The starting design was an 86-residue helical minibinder that laid its third and fourth helices across the β-strands of an HPF/RaiA family ribosome-associated protein from Holophagaceae.

Target sequence: MKILLKSLGFNAGEALHQHAVSRLGSALEHWGDRLEGAVVRIMDANGPRGGVDKVCSIQIALPHRAFVVVTAAASDYYAAVDLAIHRACRATARAIGRLAQTKGRGGSWPLAAFE

Starting binder sequence: PEEEIRELVRLHRDGAADPAERPRLLEALREFVATGSIEDAMELLSRLWDAAMEAPREARAPMVPIAIELERMIAEKQAREERRRQ

Predicted structure:
């Protein structure tokens, strides 16, 4: 499976980048070739109050033009990434299960999920 | 339509958005999702996330709830289309 990490912070993100790519790749590994790709976005939406301000968004392309989109937020970058990955895995399992049950394939699903 | 949404997103990215305009932006997004394809909505979502990442830090906080709401609108549209097939 291919993971496109798209818009990670330039200097602060190398260890976080490796964590996100490694953890998501391992978590989705057993679906392997059934997943067409993933986009991970990580950002700091810090307000003056602080708090829960680290955000991770994950988009996953699935067969038959289906997709998963999840977002998680936490006060720590690694926590936001781990929570987003956890949500992505659960949503992917549900989406793949629905594809196995669906007779009408949704062939007109997103063309621009990866730009 | 699409141009109005693009301008409102640009204003948020530049930190020039009026908080009073948020309900109007959300309604425009809801109409865009309702009348267009899910493919177009996903592209808009991608652009909105990219804009939030490009924005100054203090401008990102108001953009994140908007992006999450767009995700919910897209999910709702997917669920509605799935029910119609049953």
């Amino acid at each position: 499976m291919k993971i496109l990490l798209k818009s990670l912070g330039f200097n602060a993100g190398e260890a976080l980048h490796q964590h996100a790519v490694s953890r998501l790749g391992s978590a989705l590994e057993h679906w392997g070739d059934r997943l067409e790709g993933a986009v991970v976005r990580i950002m700091d939406a810090n307000g003056p109050r602080g708090g829960v301000d680290k955000v991770c968004s994950i988009q996953i392309a699935l067969p038959h033009r289906a997709f998963v989109v999840v977002t998680a937020a936490a006060s720590d970058y690694y926590a936001a990434v781990d929570l987003a990955i956890h949500r992505a895995c659960r949503a992917t399992a549900r989406a793949i299960g629905r594809l196995a049950q669906t007779k009408g394939r949704g062939g007109s699903w997103p063309l621009a999920a990866f730009e | 339509p699409e141009e109005e949404i693009r301008e409102l997103v640009r204003l948020h990215r530049d930190g020039a958005a009026d908080p009073a305009e948020r309900p109007r932006l959300l309604e425009a997004l809801r109409e865009f999702v309702a009348t267009g394809s899910i493919e177009d909505a996903m592209e808009l979502l991608s652009r909105l996330w990219d804009a939030a990442m490009e924005a100054p830090r203090e401008a990102r906080a108001p953009m994140v709830p908007i992006a999450i709401e767009l995700e919910r609108m897209i999910a709702e549209k997917q669920a509605r289309e799935e029910r119609r097939r049953q």

All structures here were computed, and every verdict on binding came from a prediction of the interface rather than a measurement.

On helix 3, W49 lay against the target's R41, M43, V55, S57 and T71, with M53 nearby and D50 paired with the target's K6 and R41. The binder's I38 and M42 covered the target's F67. Along helix 4, R60, E71 and E82 made polar contacts with the target's D44 backbone, T71 and R98, respectively. Each trial modified the baseline, the best design up to that point.

The first trial made the mutation D50G, and the predicted outcome was a decline in binding. Glycine gave up the salt bridges to the target's K6 and R41, and the binder's W49 lost its hydrogen bond to the target's S57. Helix 3 gained some packing through L45, but this apparently could not replace an acid between two positive charges.

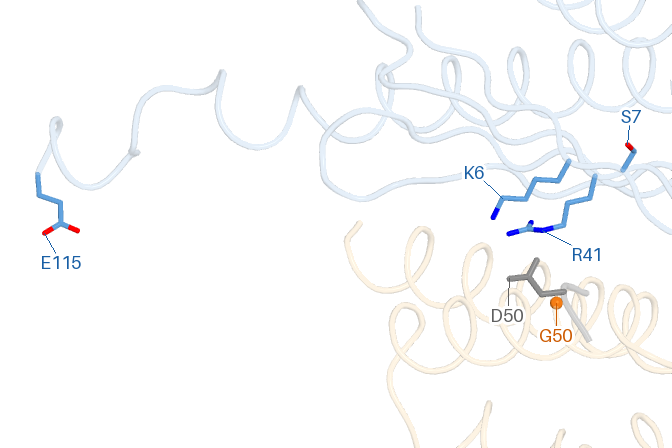
D50G near the target's K6, S7, R41 and E115, with the old side chain in gray, the new one in orange and target residues in blue. Throughout, dashed lines are the polar contacts of just the one model drawn; only those that persist from model to model count as bonds in the text.

When W49Y and A52I were introduced, the modelled complex was weaker. Tyrosine hydrogen-bonded to the target's T71 instead of S57 and no longer reached V55, while isoleucine, like alanine, only grazed the target's M43. The smaller ring was the likelier cause, although neither mutation was tested alone.

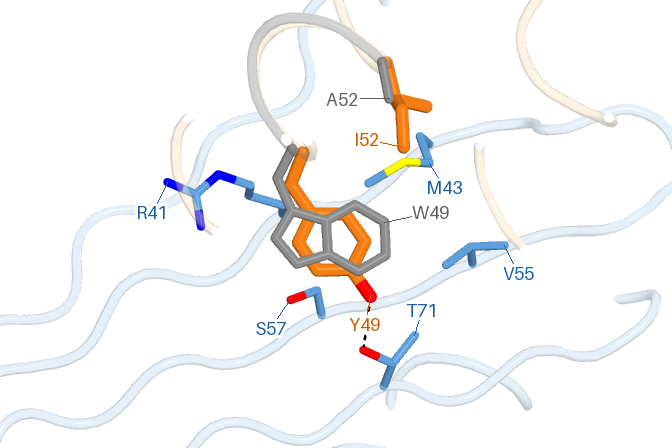
W49Y and A52I with the target's R41, M43, V55, S57 and T71.

Together, M53I, R57Y and R60Y decreased the binder's predicted affinity. The original residues had touched the target from S7, R41 and M43 across to the loop at A45 and N46. The variant could not be placed reliably, so no new contacts were available to explain the loss.

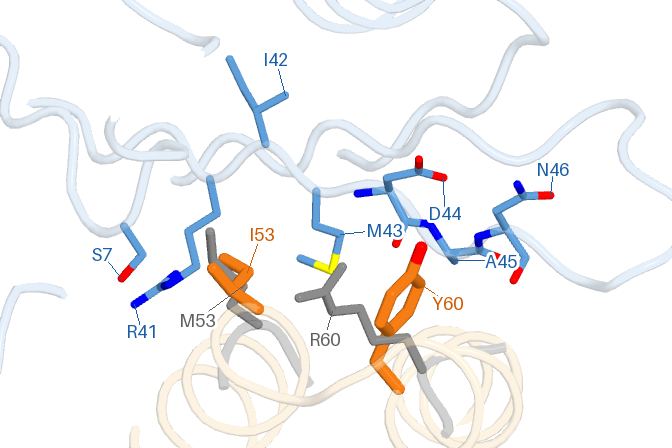
M53I and R60Y, laid onto the earlier design's pose, with the target's S7 and R41 through N46.

The next trial made the mutation E39P, and predicted binding improved. Glutamate had rested on the target's P110, whereas proline lay against its R65, and the binder's M42, M53 and R60 gained packing. Proline is often comfortable in the first turn of a helix and may have steadied helix 3. This variant became the baseline.

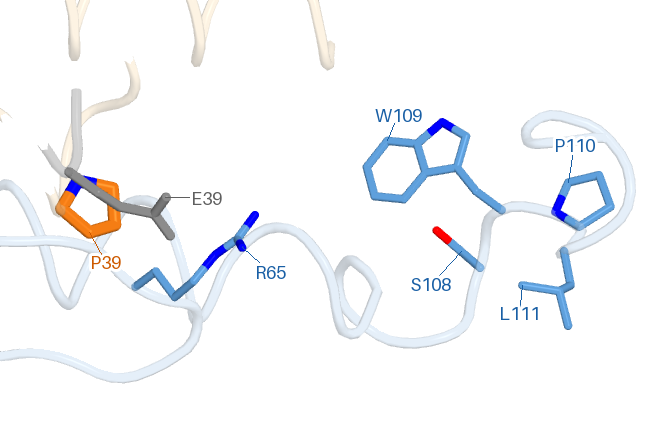
E39P with the target's R65 and S108 through L111.

With R57F and R60N, the complex was predicted to be far weaker. The binder shifted, bringing the new residues against the target's G9 and L8, and W49 lost its hydrogen bond. R60 had both leaned on the target's M43 and bonded to the D44 backbone, a double role for which asparagine was perhaps too short, though the phenylalanine may have contributed.

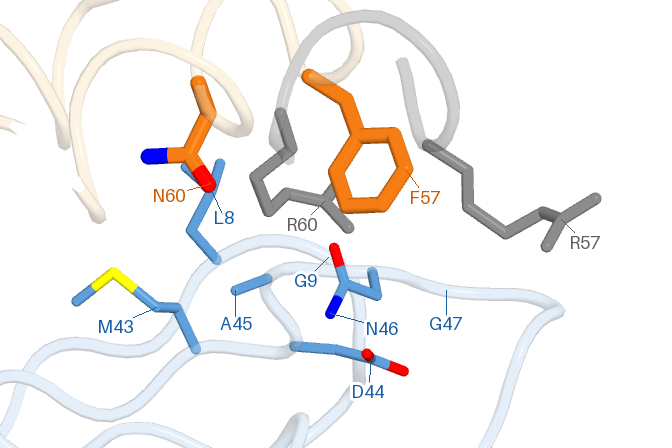
R60N and R57F with the target's L8, G9 and M43 through G47.

The combination of L45I, D50N and E71A sharply decreased predicted affinity. Asparagine still hydrogen-bonded to the target's K6 and R41 but offered no charge, alanine gave up the bonds to the target's S57 and T71, and isoleucine only brushed its V69. The binder's W49 also lost packing. Removing both acids probably mattered, but the blame could not be apportioned.

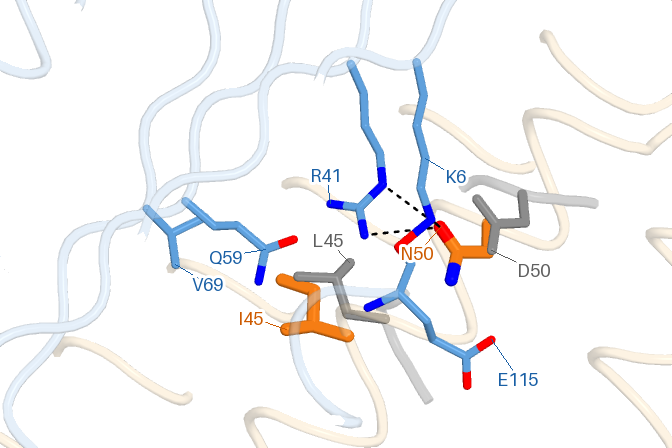
D50N and L45I with the target's K6, R41, Q59, V69 and E115.

The mutations A16K and A75N came next, and the predicted result was better binding. Position 16 stayed clear of the target, but N75 made a new hydrogen bond to the backbone of the target's V69. The binder's E71 traded its bond to the target's S57 for one to the T71 backbone. An amide suits the exposed edge of a strand, making A75N the more plausible contributor. Both mutations joined the baseline.

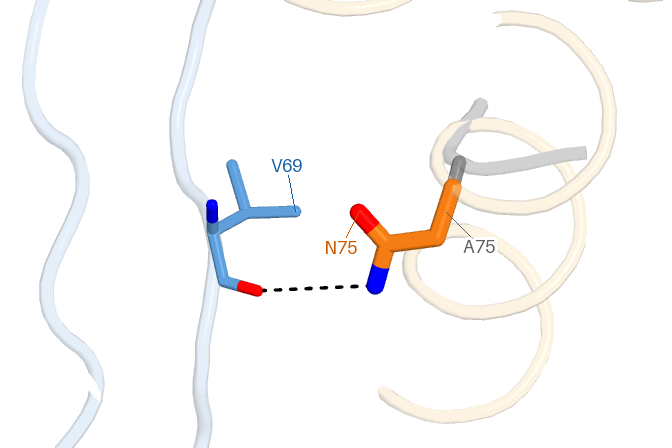
A75N beside the target's V69.

When W49H, E71K and E82D were introduced, the predicted complex was much weaker. No dependable pose emerged to explain why. The mutations had shrunk the central aromatic residue, reversed the charge facing the target's T71 and shortened the acid paired with its R98, and any of these could have been costly.

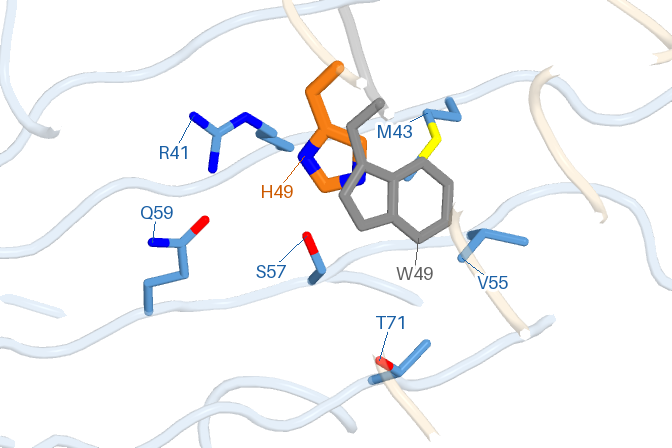
W49H with the target's R41, M43, V55, S57, Q59 and T71.

In the loop before helix 3, S37P lowered the computed affinity. Only a faint contact with the target's R65 disappeared, too little to account for the result. Serine often caps the start of a helix, a role that proline could not have filled.

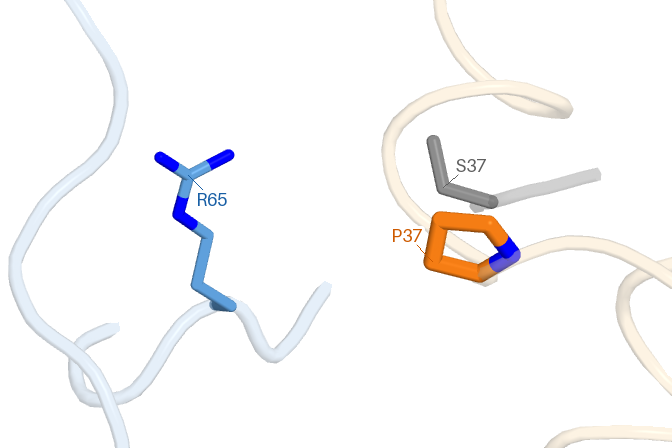
S37P near the target's R65.

The mutation R57A was then made alone, and predicted binding was essentially unchanged. Alanine abandoned the contact with the target's N46, which therefore seemed to contribute little. The baseline kept its arginine.

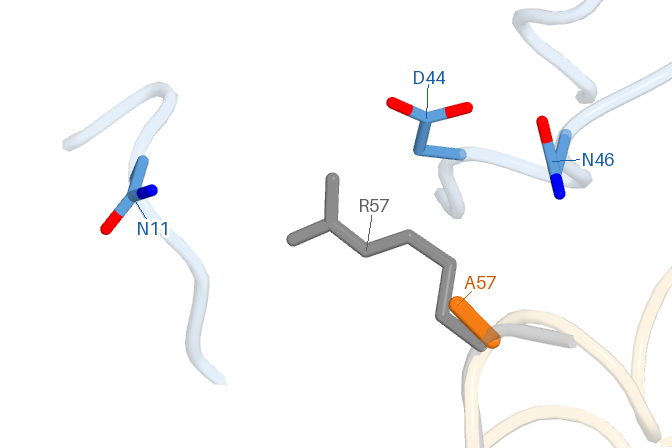
R57A with the target's N11, D44 and N46.

With E2K, M42V and M53L in place, the modelled complex was tighter. Position 2 made no steady contact, and V42 held the target's Q59 and F67 while letting go of V69. L53 kept methionine's partners, the target's K6, S7, R41 and M43, and added L8. Branched leucine may have filled this patch better, although its effect was not isolated. All three mutations were carried forward.

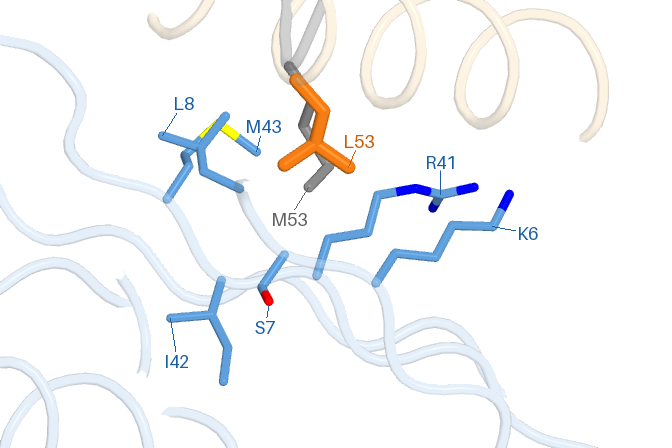
M53L with the target's K6, S7, L8, R41, I42 and M43.

Within the binder, A52E decreased the predicted affinity. Glutamate lay just at the edge of the target's L8 and M43, and the binder's R60 lost its packing on that methionine. A charge was probably ill suited to these nonpolar neighbours.

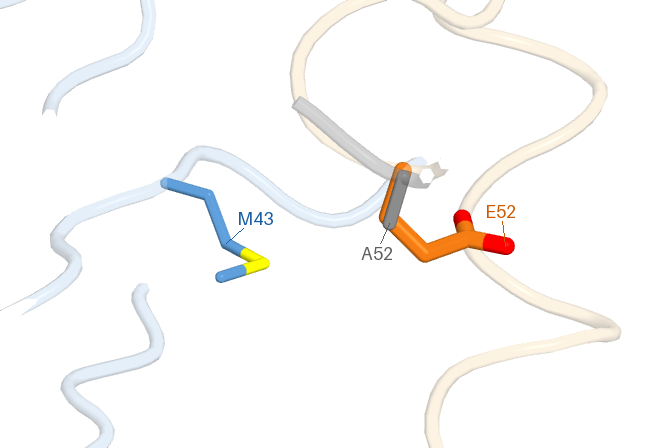
A52E beside the target's M43.

Another trial combined E7R, P65A and I68V, with no appreciable change in predicted binding. Positions 7 and 65 had no steady hold on the target before or after, and valine at 68 loosened the contact with the target's T71. That packing appeared dispensable, and the baseline stood.

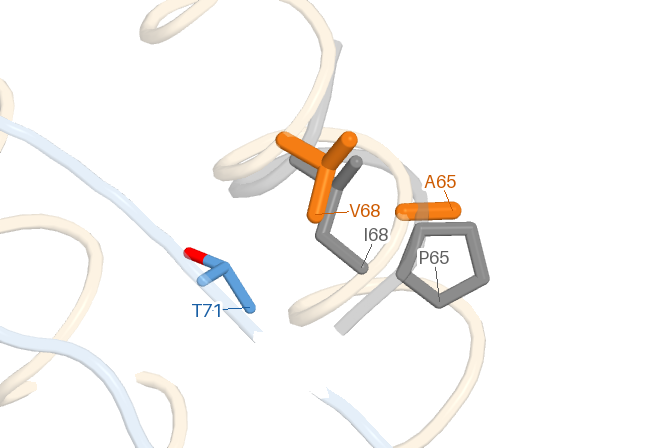
I68V and P65A with the target's T71.

When L53W was introduced, the computed complex was weaker. Tryptophan retained the target's K6, S7 and L8 but lost R41 and M43. The large, rigid ring apparently could not settle where leucine had spanned both strands.

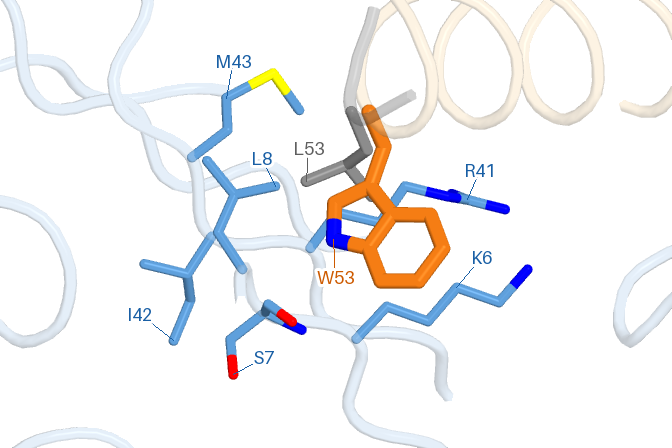
L53W with the target's K6, S7, L8, R41, I42 and M43.

The set A20R, I38V and A61G left predicted affinity about where it was and was not retained. Position 20 stayed off the interface, valine still met the target's F67, and glycine gave up packing on its N46. The binder's N75 also lost its hydrogen bond, which cautioned against treating that bond as essential.

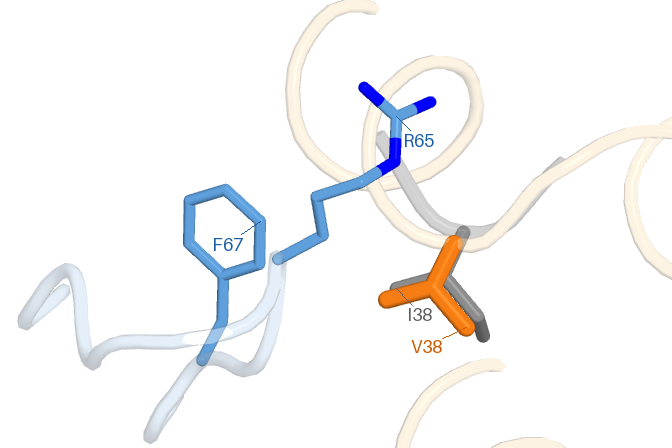
I38V with the target's R65 and F67.

The mutation A61G was also made by itself, and the prediction showed no real change in binding. Contact with the target's N46 faded, and the binder's V64 came away from the target's A45. Close packing on this loop seemed optional, and the baseline was unaltered.

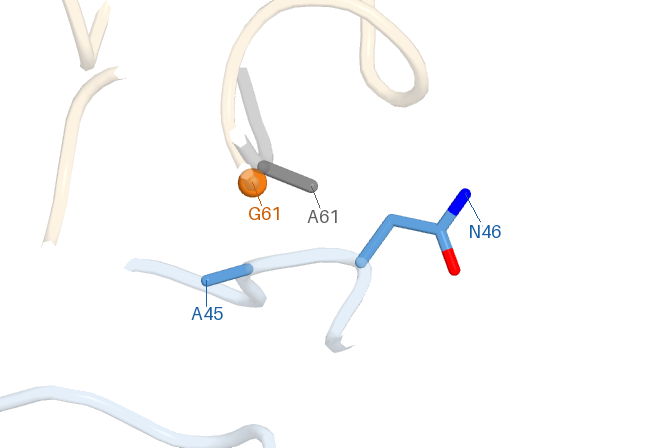
A61G with the target's A45 and N46.

When I38V, A52D and V64A were combined, the complex was predicted to be weaker. Valine only skimmed the target's F67, and A64 lost the target's A45 and V55. Aspartate sat near the target's L8 and M43, while the binder's R60 lost both its M43 packing and its D44 backbone bond. Since I38V had been tolerated in other company, suspicion fell on the new acid and the truncation at 64.

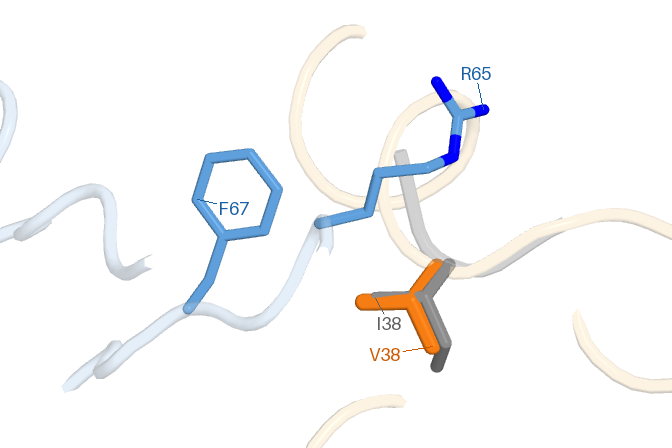
I38V near the target's R65 and F67.

Together, R57A, A61G and E82L did not noticeably alter predicted affinity. Alanine left the target's loop, while glycine made a backbone hydrogen bond with the target's A45. Leucine still lay against the target's R98 without the salt bridge, suggesting that this charge pair was not required. The baseline remained.

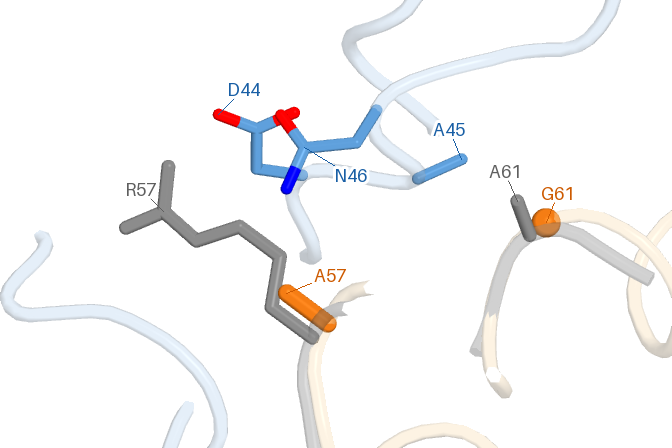
R57A and A61G with the target's D44, A45 and N46.

The best design overall carried E2K, A16K, E39P, M42V, M53L and A75N. Its interface was modelled with confidence, and it was predicted to bind far better than the starting design.

Final binder sequence: PKEEIRELVRLHRDGKADPAERPRLLEALREFVATGSIPDAVELLSRLWDAALEAPREARAPMVPIAIELERMINEKQAREERRRQ

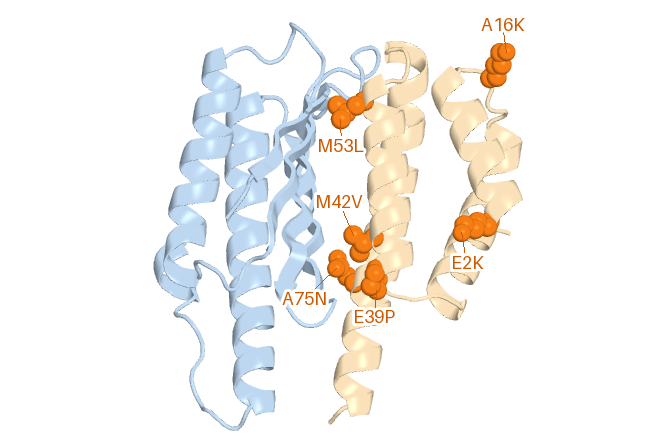
The whole final complex, with the target in pale blue, the binder in pale orange and side chains that differ from the start as orange spheres.

The predictions favored a binder centred on three helix 3 residues: a broad aromatic at 49, as tryptophan provided, an acid at 50 facing the target's K6 and R41, and a medium nonpolar side chain at 53 covering its L8 and M43. They also favored proline at 39 and serine rather than proline at 37, with small aliphatic residues at 38 and 42 over the target's F67. On helix 4, the evidence came from combined mutations and supported keeping R60 for the target's D44 backbone, V64 for its V55, and the hydrogen-bonding E71 and N75 along its V69 to T71 strand. Positions 57, 61, 68 and 82 tolerated some substitutions. The changes to avoid, by these predictions, were removing the acid at 50, placing an acid at 52 or tryptophan at 53, and, less certainly, shrinking the side chains at 49 and 60.